# Reading a helical binding site around a buried-looking arginine

An arginine sits among mostly nonpolar side chains on the helical face of this target, an anti-sigma factor antagonist from Chloroflexota. Structures and outcomes alike are computed here, not measured at the bench.

Target sequence: MEIKTKQLKRVDIIELYGRVDSNSAAQLEEAFKAITSEKRFRIVVDMEHLEYISSRGLRALITALKETRRWNRGDVRLCCIPQRIKLDVFDLTGLTPLFKIYSSSVEAVGSF

Starting binder sequence: QEIKKLKKRVILQFDILFADDDDDESDKLVKKLKKPLKKLDGSSGSSSKFKELKNINKQLMKILEN

In silico complex, binder last:
């Protein structure tokens, strides 16, 4: 599993590569904390290369969603979700309505 | 069929919220929500069980949102 981060002027992009399992979910948590600790709360998670995400990985997303939304400071928005992940994870768990989801990173960044 | 889908969703939401928590507060919340879920195990098609599952799902979504 690899996480790449990109800092734009107003938005941060987290790119996920491979598998976010129970062992690597902590790396995703630390990536979110690194951004929010700098008082940045507009985050796009690019899932184009995501192969798998565990319950602990999903918790990391939910925790970041809540943290960024406190006091109307921002949001966590998703893009490029592979159809299998969308159907088998987000739709199945009922989490889809919690997130704003876009087909491209440009659209997700532009939504802020 | 609807009951089975909703039950599976509730179980997965439970895993997301509480899978790694070993503290006493998490244990109390797990027991509070998991007991009604276990009571529904092995049953399907009951309208009263469907209503209980809907209520559990509503409580879990509230926790996930807040």
């Amino acid at each position: 599993m690899e996480i790449k981060t990109k800092q734009l002027k107003r938005v941060d992009i987290i790119e996920l590569y491979g598998r976010v399992d129970s062992n690597s979910a902590a790396q995703l948590e630390e990536a979110f904390k690194a951004i929010t600790s700098e008082k940045r709360f507009r985050i796009v998670v690019d899932m184009e290369h995501l192969e798998y995400i565990s319950s602990r990985g999903l918790r990391a997303l939910i925790t970041a969603l809540k943290e960024t939304r406190r006091w109307n400071r921002g949001d966590v928005r998703l893009c490029c979700i592979p159809q299998r992940i969308k159907l088998d994870v987000f739709d199945l768990t009922g989490l889809t309505p919690l997130f704003k989801i876009y087909s491209s990173s440009v659209e997700a960044v532009g939504s802020f | 069929q609807e009951i089975k889908k909703l039950k599976k969703r509730v179980i997965l939401q439970f895993d997301i919220l509480f899978a790694d928590d070993d503290d006493d507060e998490s244990d109390k919340l797990v027991k509070k929500l998991k007991k009604p879920l276990k009571k529904l195990d092995g049953s399907s098609g009951s309208s009263s069980k469907f209503k209980e599952l809907k209520n559990i799902n509503k409580q879990l979504m509230k926790i996930l949102e807040n």

## The site around R59

That arginine is the target's R59. It shares its helix with S55, L58, I62 and K66. Close by, a second stretch supplies D91, L92, T93, G94, L95, P97 and L98. A binder therefore meets a greasy surface, mainly leucines and an isoleucine, with a positive charge in its midst and exposed backbone along one edge.

The binder is a 66-residue miniprotein with three helices. The model finds no reliable placement for the starting sequence on the target, so its contacts cannot be read. Each candidate below changes two binder residues in the running best.

## Helix 3 against I62, L95 and L98

The first candidate combines F18->M in helix 1 with L64->F in helix 3. It is predicted to strengthen binding, and both swaps carry forward into the running best. A readable placement now appears: F64 lies against the target's I62, L95 and L98, while M18 has no lasting contact with the target. A likely reason is that a large, nonpolar aromatic ring suits three nonpolar neighbors, though the two swaps came together and neither can be credited alone.

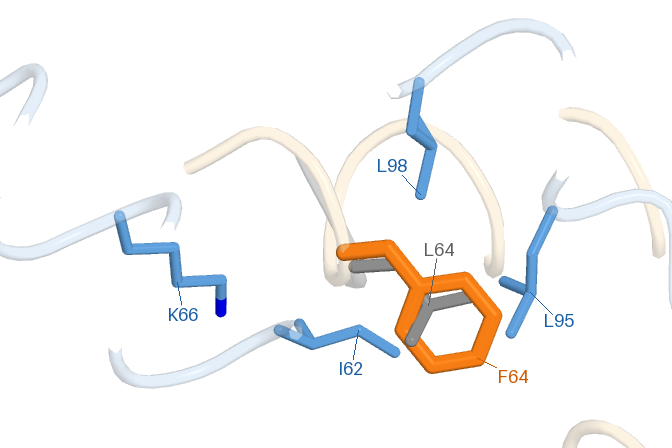
L64->F on the binder near the target's I62, K66, L95 and L98, with the old side chain in gray, the new one in orange and the target's residues in blue. Throughout, dashed lines are the polar contacts of just the one model drawn; some don't hold up in repeat predictions, and the text doesn't count them.

## Helix 1 across the middle of the site

The next candidate carries I16->T in helix 1 and S26->T in helix 2. It is expected to be a weaker binder, so the running best stays. Before the change, I16 nestles against the target's S55, L58, R59 and T93, and S26 only grazes R59. Afterward the placement is no longer reliable, and no new contacts can be read. Threonine is smaller and more polar than isoleucine, which probably leaves less nonpolar surface for L58.

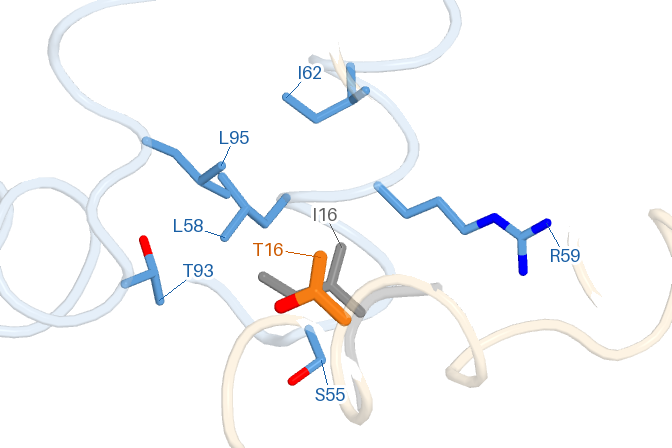
I16->T on the binder, with the target's S55, L58, R59, I62, T93 and L95.

Another candidate pairs L12->V with I16->L, both in helix 1. Binding is predicted to weaken by a large margin, and neither swap is kept. In the running best, L12 rests on the target's L92 and T93, one stretch along from I16 and its four neighbors. All the side chains involved are nonpolar, so polarity is not the issue. Size and shape may be: valine is smaller than leucine, and leucine branches differently from isoleucine. The model gives no dependable placement to test this.

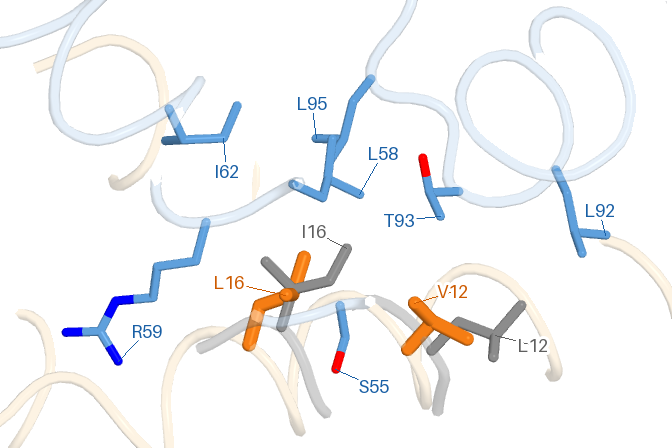
I16->L and L12->V on the binder, with the target's S55, L58, R59, I62, L92, T93 and L95.

D15->H in helix 1 and E65->Y in helix 3 make up the following candidate. It is expected to be a weaker binder than the running best, which stands. D15 has only a marginal contact with the target's S55, and E65 lies along L98. The variant has no trustworthy placement, and the old contacts offer little explanation: tyrosine might have been thought a fair match for a leucine.

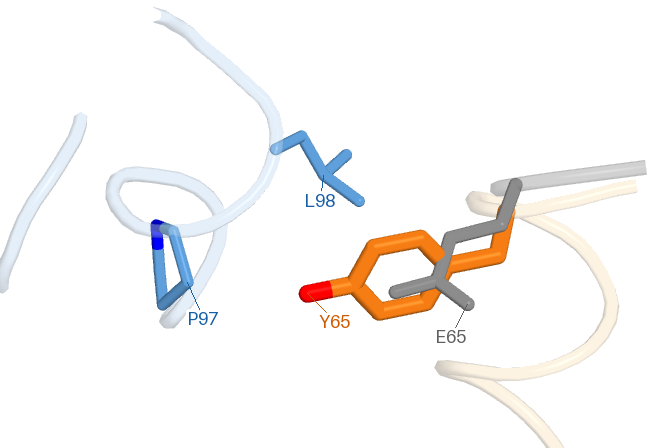
E65->Y on the binder, with the target's P97 and L98.

Next come Q13->S in helix 1 and A19->L in the loop that follows it. This pair is predicted to weaken binding greatly, and it is dropped. The side chain of Q13 hydrogen-bonds to the target's backbone at T93, while A19 sits against R56. Serine is polar too, but much shorter than glutamine, so it may fail to reach that backbone. Leucine is far bulkier than alanine, yet the data cannot divide the loss between the two positions.

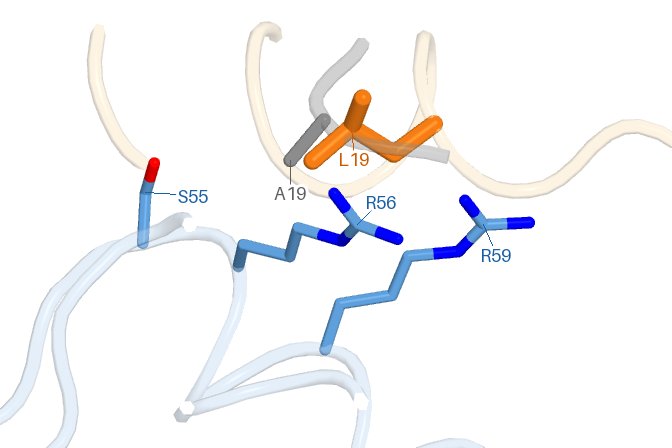
A19->L on the binder, with the target's S55, R56 and R59.

## Loop and helix 3 positions away from the target

This candidate joins S43->M, in the loop before helix 3, to K62->Y, in helix 3. It is predicted to strengthen binding and becomes the running best. Neither position has a lasting contact with the target before or after the change. What differs is elsewhere: the binder's D24 and D27 now form salt bridges with the target's R59, replacing one from D23. Opposite charges make those pairings favorable, but how the two distant swaps bring them about is not evident from the contacts.

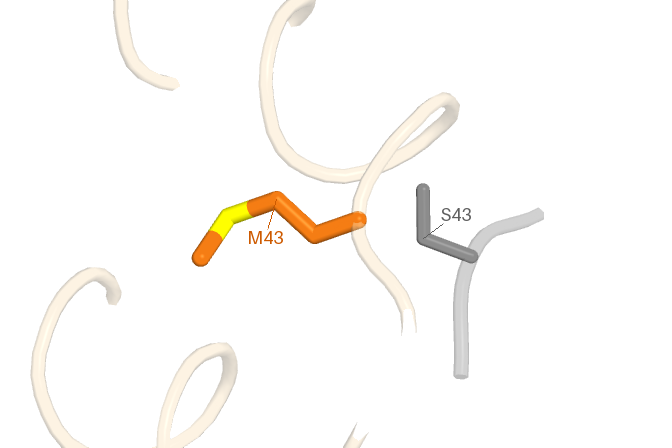
S43->M, with the old binder laid onto the new pose; no target residue is close enough to be drawn.

## Helix 1 beside L92, T93 and G94

L12->Y in helix 1 and S26->A in helix 2 are tried together. The result is expected to be a weaker binder, and the running best is unchanged. Y12 actually touches more of the target than L12 did, adding L58 and V89 to L92 and T93, and the binder's K8 now leans on L92. On the other side of the ledger, R9 loses its contact with G94, and D27 loses its salt bridge with R59. A26 merely brushes R59, where S26 had brushed K66. One plausible reading is that the larger tyrosine gains local contact at the expense of its surroundings.

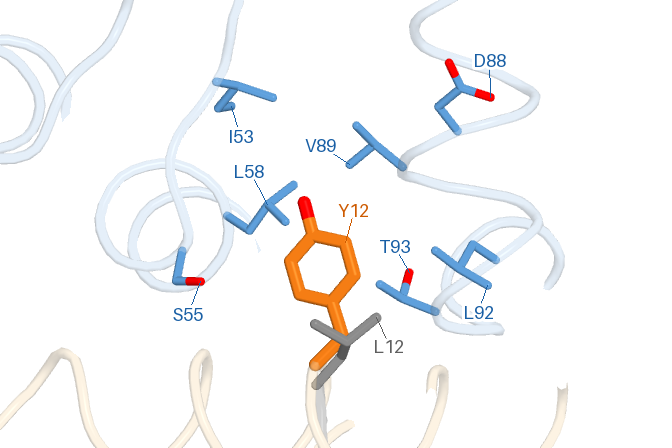
L12->Y on the binder, with the target's I53, S55, L58, D88, V89, L92 and T93.

The candidate with R9->Y in helix 1 and E65->D in helix 3 is predicted to bind much more weakly, so it is set aside. R9 does a great deal in the running best: its side chain hydrogen-bonds to the target's backbone at D91 and L92 and also lies against T93 and G94. E65 contributes a contact with L98. No reliable placement remains after the swaps. Tyrosine lacks arginine's positive charge, which probably matters beside the acidic D91.

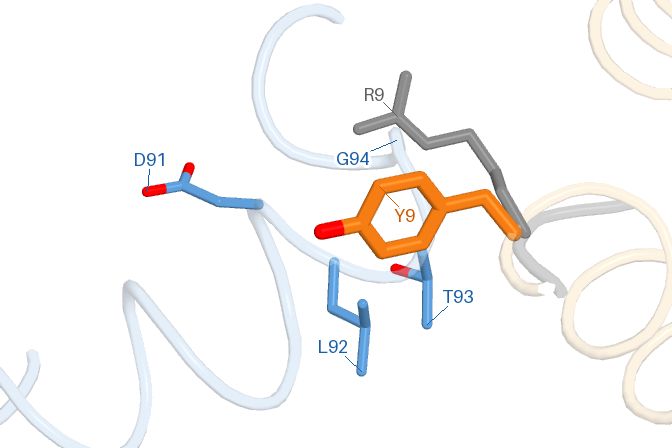
R9->Y, with the variant laid onto the earlier design's pose and the target's D91, L92, T93 and G94 shown.

L12->E and Q13->R alter two neighbors in helix 1. Predicted binding falls sharply, and the running best holds. These residues had divided the work, with L12 covering L92 and T93 while Q13's side chain bonded to the backbone of T93. Here too the placement becomes unreliable. The simplest inference is that glutamate puts a charge where a nonpolar side chain had faced the nonpolar L92.

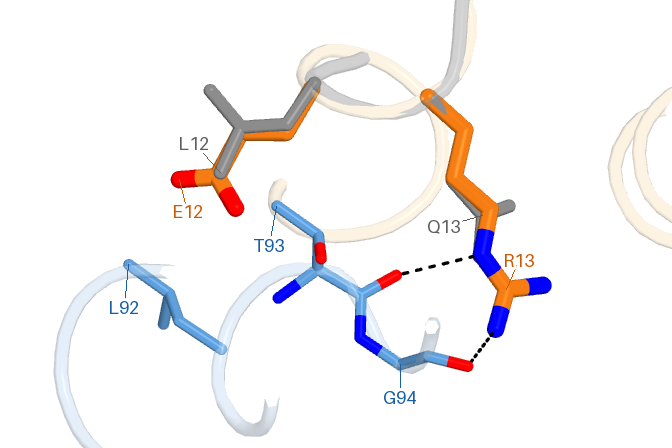
Q13->R and L12->E on the binder, with the target's L92, T93 and G94.

Helix 1 changes again with R9->E and D15->S. This candidate, too, is expected to be a much weaker binder, and it is not kept. E9 still touches the target's T93 and G94, but the hydrogen bonds to the backbone of D91 and L92 are gone. S15 keeps only the slight contact with S55 that D15 had. The whole binder shifts, and R59 loses its hydrogen bond with the backbone of L17 as well as its salt bridges with D24 and D27. Reversing the charge at position 9, close to the acidic D91, probably contributes.

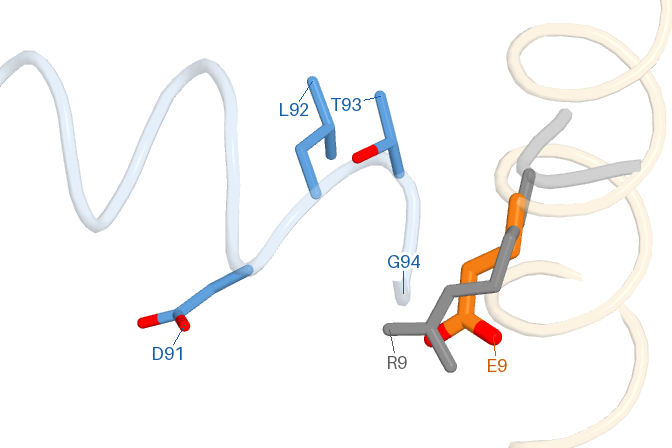
R9->E on the binder, with the target's D91, L92, T93 and G94.

## I16, F64 and Q13 with their neighbors

I16->L in helix 1 is now combined with D20->E in the loop after it. The pair is predicted to weaken binding, leaving the running best in place. L16 keeps only S55 of the four residues I16 touched. E20 rests against the target's R59, whereas D20 had sat uncomfortably near the target's E29, a residue of like charge. Other contacts disappear: R9's hydrogen bond to the backbone of L92, L17's backbone bond to R59, and A19's contact with S55. Leucine's different branching may explain why it covers less here, even though it is as nonpolar as isoleucine.

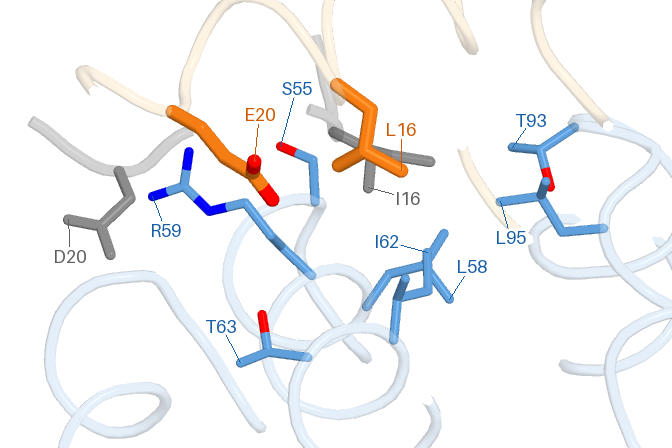
I16->L and D20->E on the binder, with the target's S55, L58, R59, I62, T63, T93 and L95.

F64->W and E65->D are adjacent swaps in helix 3. Together they are expected to make a much weaker binder, and neither is carried forward. W64 touches the same I62, L95 and L98 as F64, so its own contacts do not account for the drop. D65 reaches L98 only marginally. K8 gains L92, Q13 gains L95, and D23 takes over from D24 in pairing with R59. Meanwhile R9 loses its hydrogen bonds to the backbone of both D91 and L92, a loss that may help explain the result.

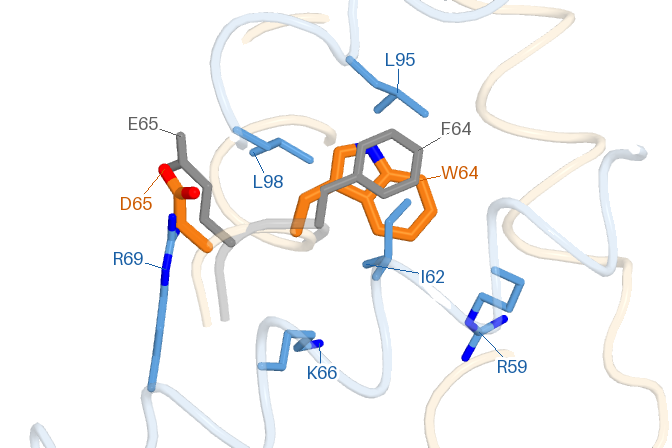
F64->W and E65->D on the binder, with the target's R59, I62, K66, R69, L95 and L98.

Q13->E and D15->A return to helix 1. Binding is predicted to weaken greatly, so the running best remains. Q13 had been bonding to the backbone of T93, and D15 had only a slight contact with S55. The variant's placement cannot be trusted. Glutamate is close to glutamine in size but negatively charged, which suggests that charge is poorly tolerated at position 13.

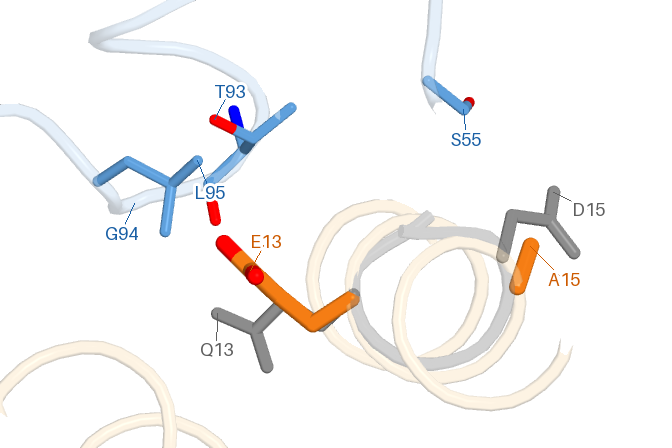
D15->A and Q13->E, with the variant laid onto the earlier design's pose and the target's S55, T93, G94 and L95 shown.

## The loop near R59 and the edge near L98

The next pair is D20->T, in the loop after helix 1, and E65->R, in helix 3. It is predicted to strengthen binding, and both swaps join the running best. T20 rests against the target's R59, and R65 keeps the contact with L98 that E65 had. K8 gains L92, and S26 gains a hydrogen bond to R59, although the salt bridges from D24 and D27 to R59 are lost. Removing a negative charge from the vicinity of the target's E29 is a reasonable partial explanation.

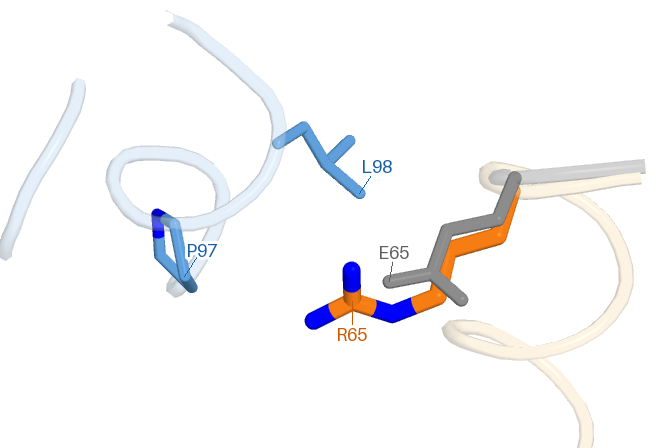
E65->R on the binder, with the target's P97 and L98.

D22->E in the same loop is then tried with P36->R in helix 2. The combination is expected to be a stronger binder and becomes the running best. Neither residue has a lasting contact with the target, before or after. I16 adds L95 to its neighbors, while K8 loses L92 and S26 loses its hydrogen bond to R59. That mixed exchange does not clearly explain the improvement.

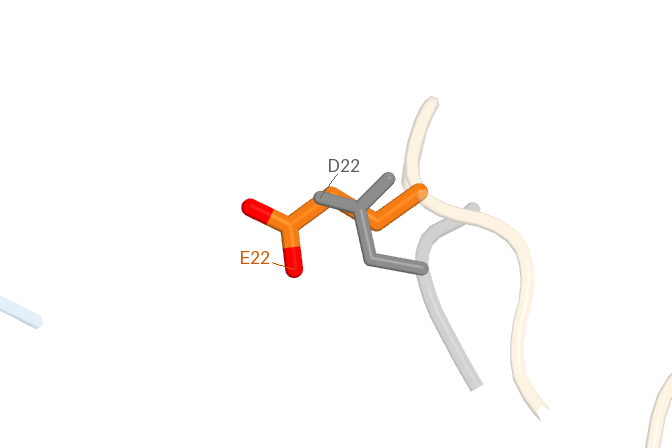
D22->E on the binder; no target residue is close enough to be drawn.

## R9 and F64 together

One candidate changes both a helix 1 and a helix 3 contact: R9->N and F64->R. It is predicted to bind far more weakly, and the running best stays. R9 had supplied its backbone hydrogen bonds at D91 and L92, and F64 its cover over I62, L95 and L98. The new placement is unreliable. Arginine at position 64 sets a positive charge against three nonpolar residues, a likely mismatch.

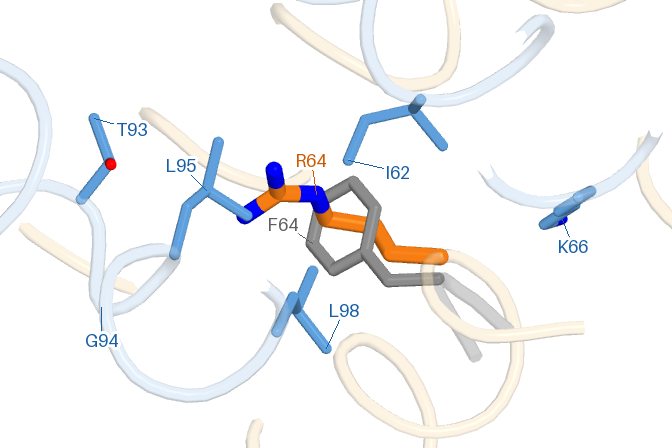
F64->R, with the variant laid onto the earlier design's pose and the target's I62, K66, T93, G94, L95 and L98 shown.

## The final design

The overall best is the candidate that added D22->E and P36->R. It also carries F18->M, D20->T, S43->M, K62->Y, L64->F and E65->R, and it is predicted to bind much more strongly than the starting design. Its modelled placement is confident. D24 pairs with the target's R59, a contact that comes and goes among candidates.

Final binder sequence: QEIKKLKKRVILQFDILMATDEDDESDKLVKKLKKRLKKLDGMSGSSSKFKELKNINKQLMYIFRN

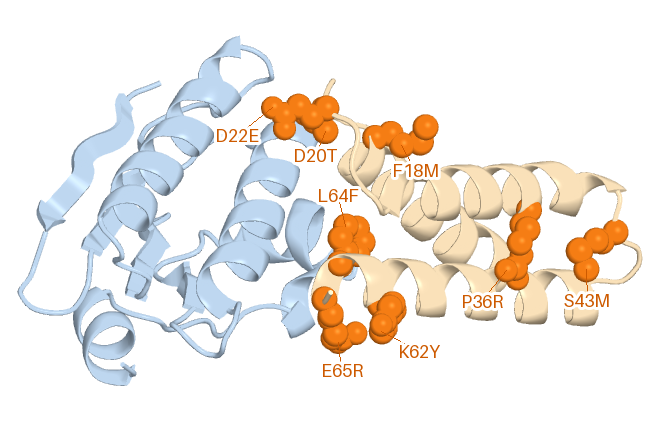
The whole final complex, with the target in pale blue, the binder in pale orange and the side chains that differ from the start as orange spheres.

## What this target wants from a binder

Every candidate changed two residues at once, so these lessons describe what the predictions favor, not proven effects of single swaps.

Helix 1 carries much of the interface. At position 9, the predictions favor arginine, whose side chain bonds to the backbone of D91 and L92; tyrosine, glutamate and asparagine all appeared in much weaker candidates. At position 13 they favor glutamine, long, polar and uncharged, for the backbone of T93. Serine, arginine and glutamate there all coincided with large losses.

Between these contacts, the site favors nonpolar side chains of particular size and shape. Leucine at 12 suits L92 and T93 better than valine, tyrosine or glutamate did in their pairings. Isoleucine at 16 suits the area around S55, L58, R59, T93 and L95, while threonine and leucine fared worse.

In helix 3, phenylalanine at 64 is favored against I62, L95 and L98. Tryptophan kept those contacts yet came with a large loss, so contact alone is not enough. Arginine at 65 is compatible with L98, though its benefit cannot be separated from that of D20->T.

Around R59, acidic loop residues can supply salt bridges, but a negative charge at position 20 also lies near E29, and threonine is the better-supported choice there. The predictions advise against charge facing the leucines, loss of R9's positive charge, and bulk at position 19, where the only evidence is a paired swap. Gains from swaps far from the target remain unexplained by direct contacts.